The binder covers a helical surface of TraB, a conjugal transfer protein from Streptomyces. Much of this surface is made of small alanine and threonine side chains, interspersed with larger hydrophobic residues and charges of both signs.

The target sequence is: MTEIALTSDQNNYRAVQRKLHIFTQAMDAASSELSVVVRRMYQHAKTVSATADQLGDADGDEKYVDLTNLVAQALTEAAVATARTRNAAMEAAEASKAARESHRNKYAALDDVRTTRTTKTPKPGFWAY

The starting design, a 93-residue minibinder, is: EEEEEEEERRRRRRRRRREGGGDDDDDVAIEEVFEQKDEVAFFFEKNKKKVKKAYELAKKIGGGGDDDEEEIEELAIPIDDIAPPIFNAMRNF

This is the structural model for those sequences.
Amino acid sequence: MTEIALTSDQNNYRAVQRKLHIFTQAMDAASSELSVVVRRMYQHAKTVSATADQLGDADGDEKYVDLTNLVAQALTEAAVATARTRNAAMEAAEASKAARESHRNKYAALDDVRTTRTTKTPKPGFWAY
Amino acid sequence: EEEEEEEERRRRRRRRRREGGGDDDDDVAIEEVFEQKDEVAFFFEKNKKKVKKAYELAKKIGGGGDDDEEEIEELAIPIDDIAPPIFNAMRNF
Repeated sequence: MTEIALTSDQNNYRAVQRKLHIFTQAMDAASSELSVVVRRMYQHAKTVSATADQLGDADGDEKYVDLTNLVAQALTEAAVATARTRNAAMEAAEASKAARESHRNKYAALDDVRTTRTTKTPKPGFWAY
Repeated sequence: EEEEEEEERRRRRRRRRREGGGDDDDDVAIEEVFEQKDEVAFFFEKNKKKVKKAYELAKKIGGGGDDDEEEIEELAIPIDDIAPPIFNAMRNF
């Protein structure tokens, strides 16, 4: 079954462009949110580590000091995992942006037929999607 | 008009793959986007597991018979509040 030449090539071109643009924006937003999470996790790991130091300085229970340090380590490892997810979202946004440019370069002629358009011209704001 | 566009998008947006060597570079670029989407989903799920593990350990310190729960609650990170934009982005693509 073949779909390469659909009835409205111009509509297909614009739909693909919009979808890639929306995905790029979503991945950039996800990367931004994950950056905040990474900072907060490192902050919490530092706070927990400082708590362990205070317990040790006050001759607190060694088991409690060790357990508190394990929490700090787990938070640091979680921050690393979150940073990897942030990086993946950044790479997905870059890939989507590159795909959008490649698609535009190949198919821009379909959108550039305005010199042959009919008498009906859409208003400029109509294409803002 | 939105219903008309929405139904056309749903019914006709189905794109079939084309088999053949030496084809368009944009098909390869778009396939890369789908692979990157899968990578994001994979790392996101691993991230959630590690965050959950850290949160459970923090609660054990607070629940181990100690009485100052306010300090322990500040150490907790609400995972569900952090994830919604990511989940929506992955679902909507």

All structures and outcomes described here come from computational prediction, and none has been tested by experiment. Each design is compared with the parent sequence, the best one found up to that point. Edits always refer to binder residues.

The binder bearing A58->M, in its second helix, is predicted to hold the target about as well as the parent sequence. Neither it nor the starting design settles into a reliable pose, so there are no contacts to interpret. The edit is not kept.

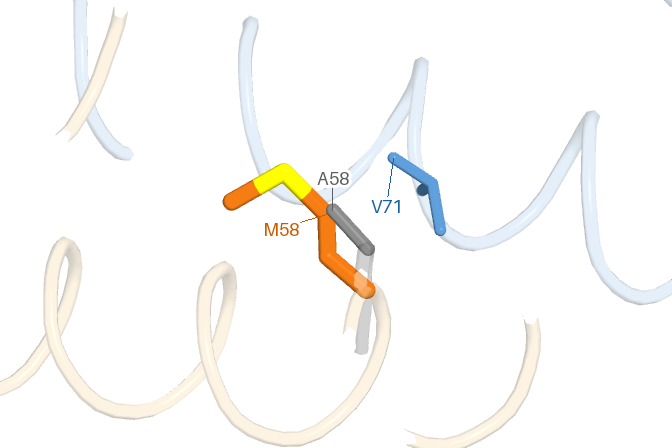
A58->M near target V71, with the old side chain in gray, the new one in orange and target residues in blue. In every panel, a dashed line is a polar contact in that particular model; some don't hold up in repeat predictions, and the text doesn't count them.

D68->K, in the third helix, leaves the binder with stronger predicted binding. A defined pose now appears, with the lysine lying against target T51. Reversing the charge may help, as may the longer aliphatic stem, but this one contact does not explain why the whole binder settles. This design becomes the parent sequence.

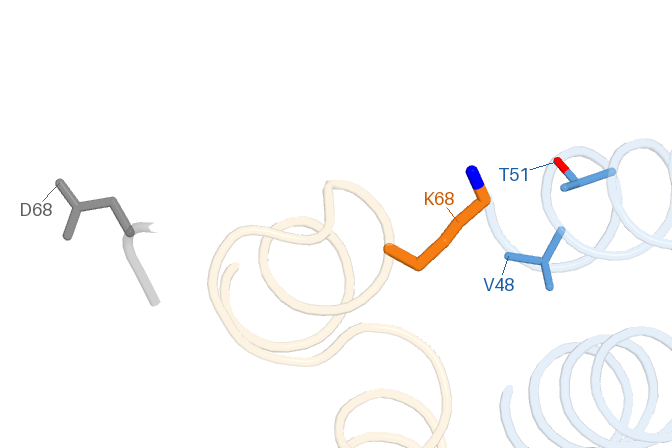
D68->K with target V48 and T51.

The next edit is Q36->D, in the second helix, and predicted affinity worsens sharply. The glutamine rests on target E91 and A92, whereas the aspartate design cannot be placed with confidence. A shorter, negatively charged side chain is probably a poor neighbor for E91. The glutamine stays.

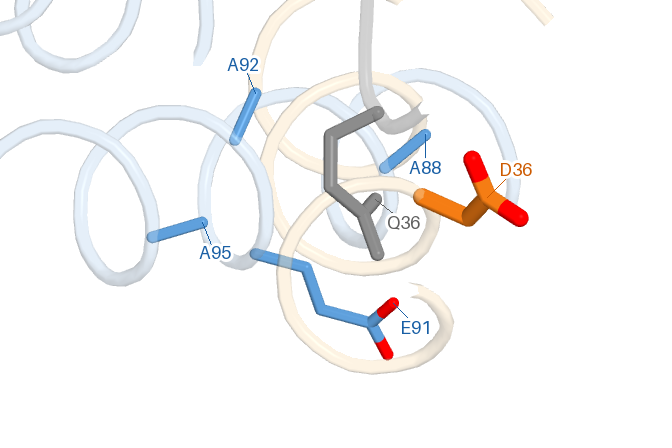
Q36->D with target A88, E91, A92 and A95.

With F44->L and F93->N included together, the binder is expected to underperform the parent sequence. In the second helix, leucine still meets target T85, as F44 does. At the C-terminus, F93 lies against target L20, F23 and W127, while asparagine reaches only K19. New contacts elsewhere, with target F23, M27 and V37, do not compensate. The lost aromatic packing is a plausible cause, though this design cannot separate the two edits. Both are dropped.

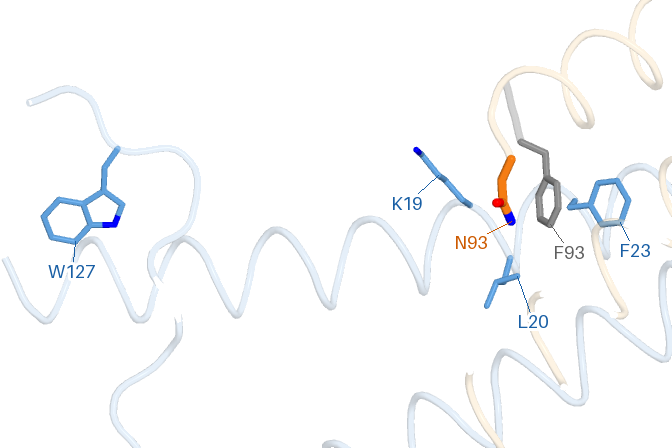
F93->N with target K19, L20, F23 and W127.

Predicted affinity following K50->L and E74->F turns out lower. K50, in the second helix, forms a salt bridge with target E77 and lies along A78 and A81. E74, in the third, only grazes target R40. With both charges replaced by hydrophobic groups, the pose becomes uncertain. Either edit could be responsible, and neither is retained.

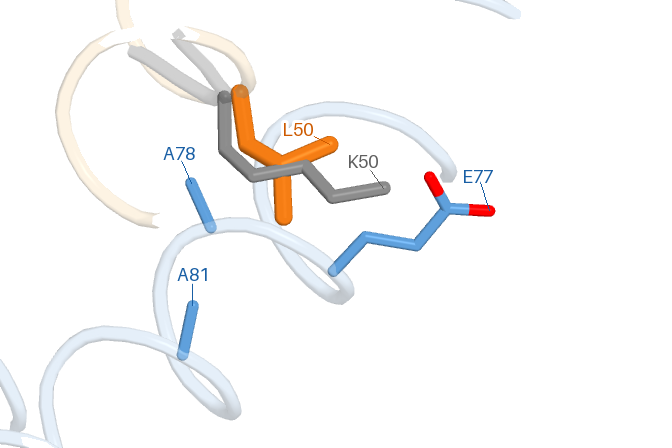
K50->L with target E77, A78 and A81.

The binder bearing E74->Y alone is predicted to hold the target less well than the parent sequence. Again the light contact with target R40 gives way to an uncertain pose. Both designs with a ring at this position fare worse, which suggests that the acid's attraction to the arginine matters more than their slight contact implies. E74 remains.

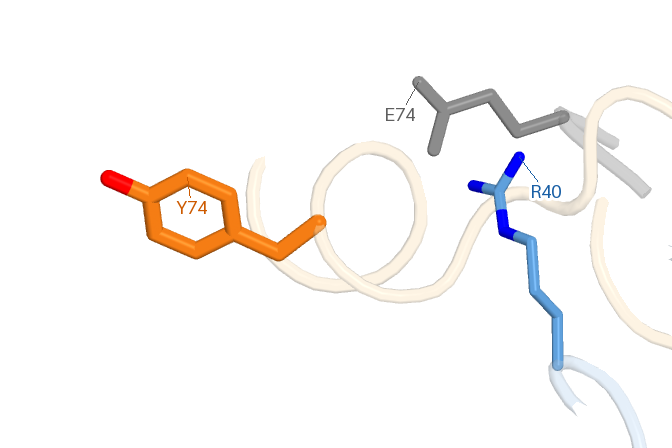
E74->Y with target R40.

P78->D, also in the third helix, makes for a stronger binder in the prediction. The proline just brushes target V37, whereas the aspartate forms a salt bridge with target R40. Removing a proline may also steady the helix. Although binder D23 loses a backbone hydrogen bond to target K106, the edit is carried forward.

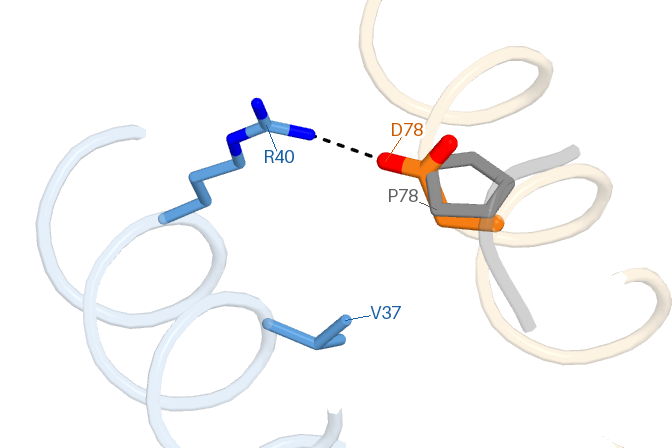
P78->D with target V37 and R40.

Further along that helix comes P85->K, and predicted affinity is roughly maintained. The proline has no consistent target contact. The lysine gains a salt bridge with target E33, and binder K37 now meets target F23. Why these bring no benefit is unclear, though an exposed ion pair often barely repays the cost of displacing water. The parent sequence is unchanged.

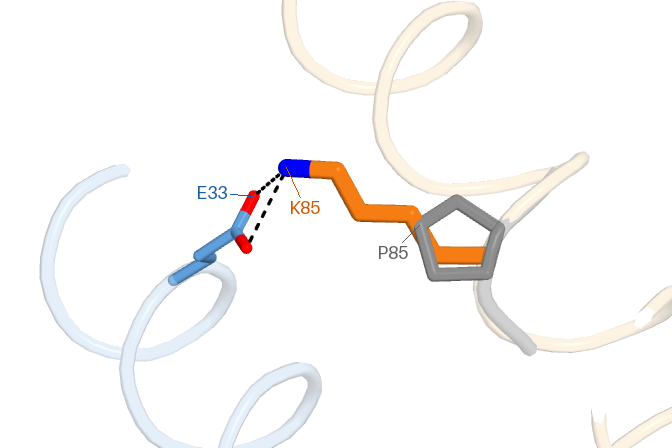
P85->K with target E33.

When F34->I and D78->E are both included, the binder is expected to fall far short of the parent sequence. F34, in the second helix, makes no lasting contact with the target, while D78 pairs with target R40. After the edits, no reliable pose remains. The longer acid may fit the arginine poorly, or the binder's own fold may need the phenylalanine. The causes cannot be separated, and both edits are discarded.

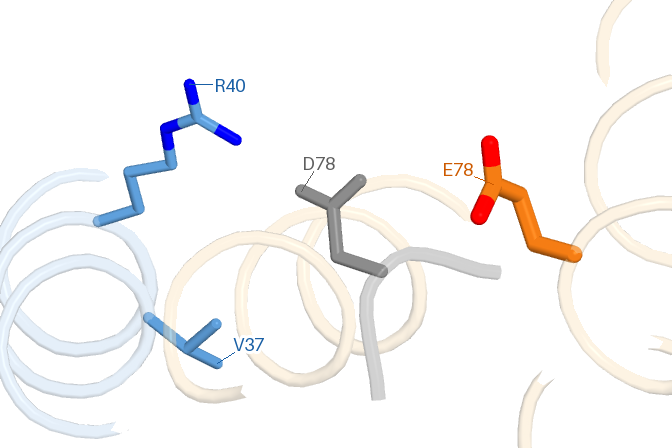
D78->E with target V37 and R40.

Computed affinity following E39->R and F44->D, both in the second helix, turns out much lower. E39 sits near the like charge of target E91, so arginine might seem a natural replacement, yet the design loses its defined pose. F44 rests on target T85, and an aspartate there would put a charge in place of hydrophobic packing. That is a plausible liability, although the arginine's share is unknown. Neither edit is kept.

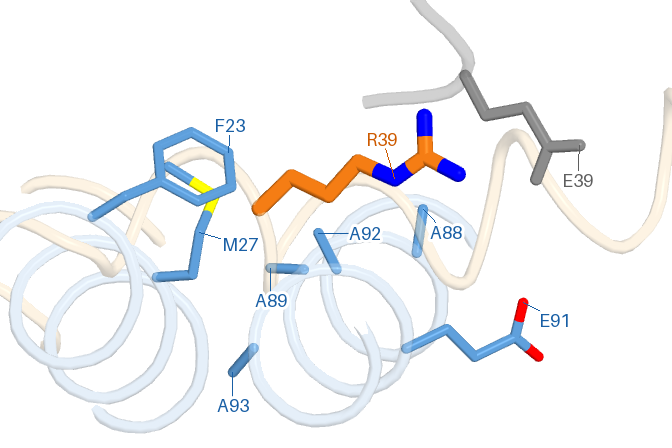
E39->R with nearby target residues, including A88, E91 and A92.

The binder bearing N47->G, in the second helix, is predicted to hold the target far better than the parent sequence. The asparagine packs against target A81 and T82 and hydrogen bonds to T82, while glycine only skims those residues and A78. Elsewhere, binder I30 gains contact with target A99, Q36 with A88, and D23 regains its hydrogen bond to K106. Binder K50 and I61 lose their contacts with target A81 and V71, respectively. Glycine usually destabilizes a helix, but here removing the side chain may let the two surfaces fit together better. This design becomes the parent sequence.

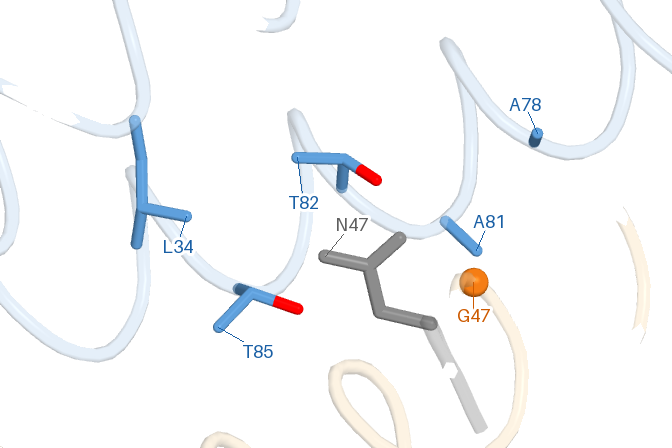
N47->G with target L34, A78, A81, T82 and T85.

Together, E39->V and F43->Y in the same helix yield a binder with higher predicted affinity. The glutamate makes only glancing contact with target R84 and A88, whereas valine sits against A88, which binder Q36 no longer touches. Tyrosine preserves the phenylalanine's packing on target A81, R84 and T85 and its backbone hydrogen bond to T85. A compact nonpolar group seems suited to the alanine, but neither edit is tested alone, so neither can take the credit. Both are carried forward.

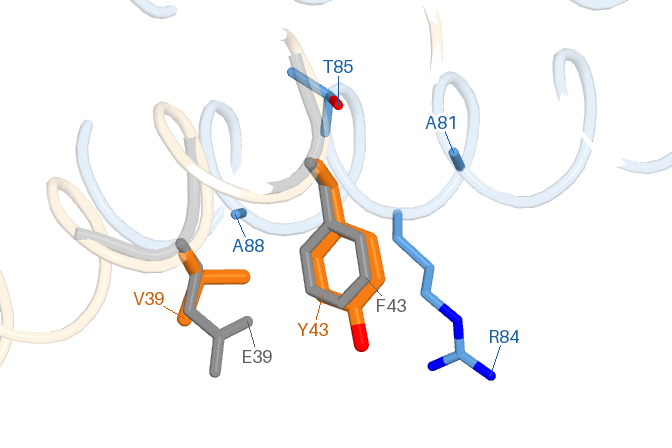
E39->V and F43->Y with target A81, R84, T85 and A88.

The next design carries L75->D, in the third helix, and predicted affinity drops steeply. The leucine nestles against target R40, M41 and H44. The aspartate keeps contact with H44 and makes a backbone hydrogen bond to R40, but loses M41. The binder shifts, gaining contacts with target M27, M41 and A74 through other residues while losing those of I30 with target A99 and K37 with target F23. Despite the nearby arginine, this spot appears to need hydrophobic bulk, and the leucine stays.

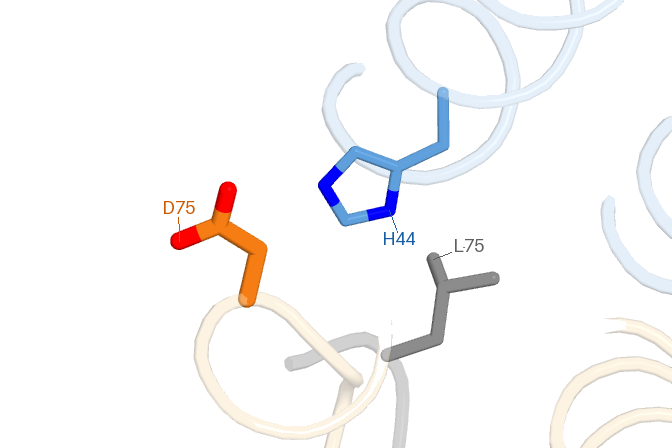
L75->D with target H44.

With I79->P included, one helical turn further on, the binder is expected to trail the parent sequence by a wide margin. The isoleucine packs against target M41, while proline makes no persistent contact. The binder again shifts, with much the same losses at target A99 and F23. Proline both removes the packing and tends to distort a helix, and either effect could account for the result. The edit is dropped.

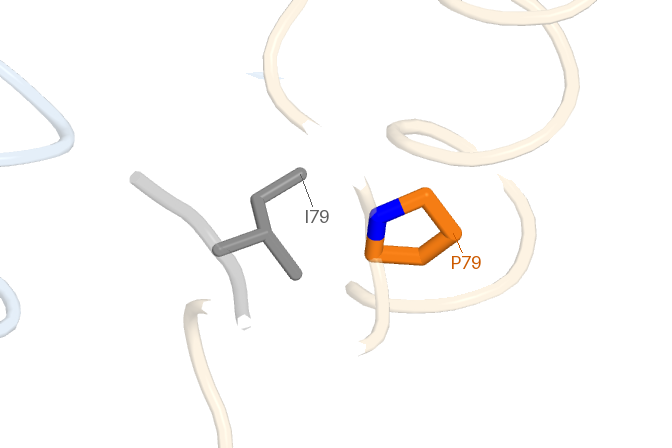
Close-up of I79->P.

Predicted affinity following F93->N, this time on its own, turns out much lower. The terminal phenylalanine lies against target K19, L20 and F23 and makes a backbone hydrogen bond to K19, whereas asparagine scarcely reaches K19. A new contact between binder I79 and target V37 does not make up for this. The result supports the earlier inference that this patch favors a large hydrophobic side chain, and F93 is retained.

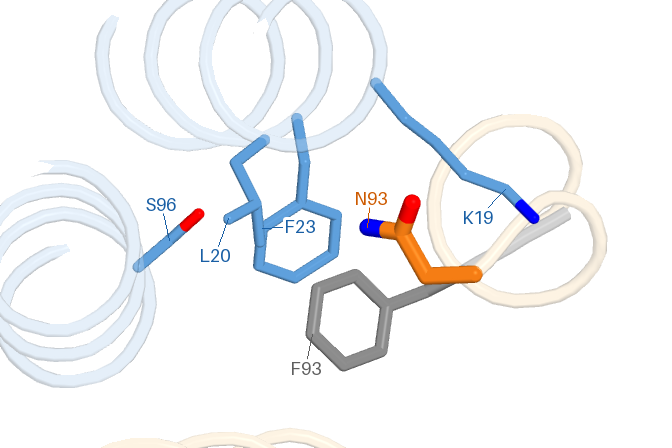
F93->N with target K19, L20, F23 and S96.

The binder bearing D26->N, in the second helix, is predicted to hold the target about as well as the parent sequence. The aspartate makes a backbone hydrogen bond to target S102. The asparagine hydrogen bonds to S102 and to the backbone of H103, and packs against both. The charge thus seems dispensable, but the added contacts bring no clear gain, and the edit is not adopted.

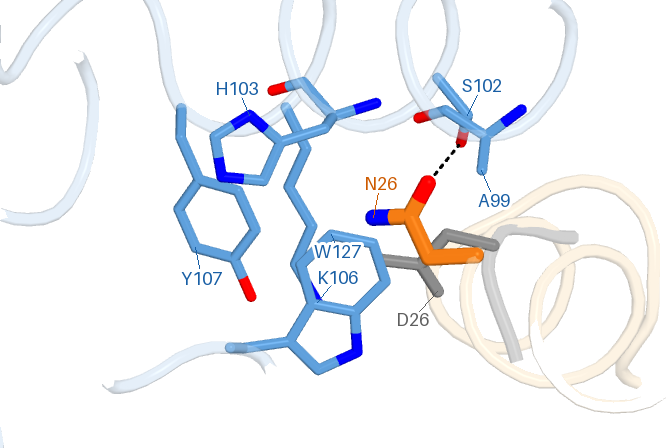
D26->N with nearby target residues, including S102, H103 and K106.

The best design overall combines E39->V, F43->Y, N47->G, D68->K and P78->D. It has a confidently modelled interface and is predicted to bind far better than the starting design.

Its sequence is: EEEEEEEERRRRRRRRRREGGGDDDDDVAIEEVFEQKDVVAFYFEKGKKKVKKAYELAKKIGGGGDDKEEEIEELAIDIDDIAPPIFNAMRNF

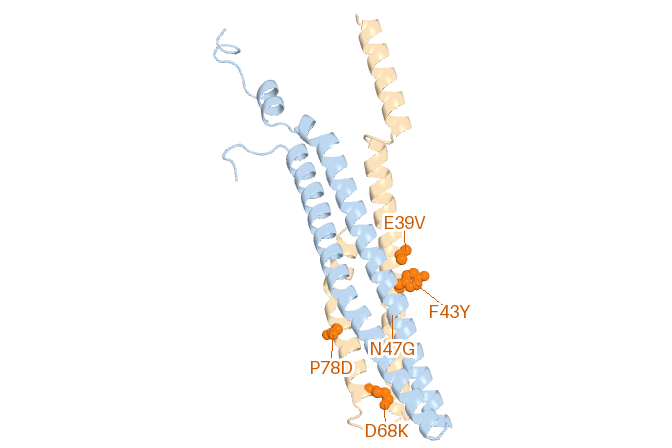
The final complex, with the target in pale blue, the binder in pale orange and side chains that differ from the start as orange spheres.

For this target, the predictions favor a binder whose second helix lies along the alanine-rich stretch from target A78 to A99. Glycine is preferred to asparagine at binder position 47, even at the cost of a hydrogen bond. Around it, the best design places Y43 and F44 on target T85, V39 on A88, neutral Q36 beside E91, and K50 in a salt bridge with E77, although of these only position 36 is tested alone.

On the third helix, the predictions favor hydrophobic L75 and I79 against target M41, acidic E74 and D78 toward target R40, and lysine at 68 near target V48 and T51. At the C-terminus, they favor the large ring of F93 on target L20 and F23. They disfavor an acid at binder positions 36 or 75, a ring at 74, proline at 78 or 79, and a small polar residue at 93. Extra polar contacts at binder positions 26 and 85 add little to predicted binding.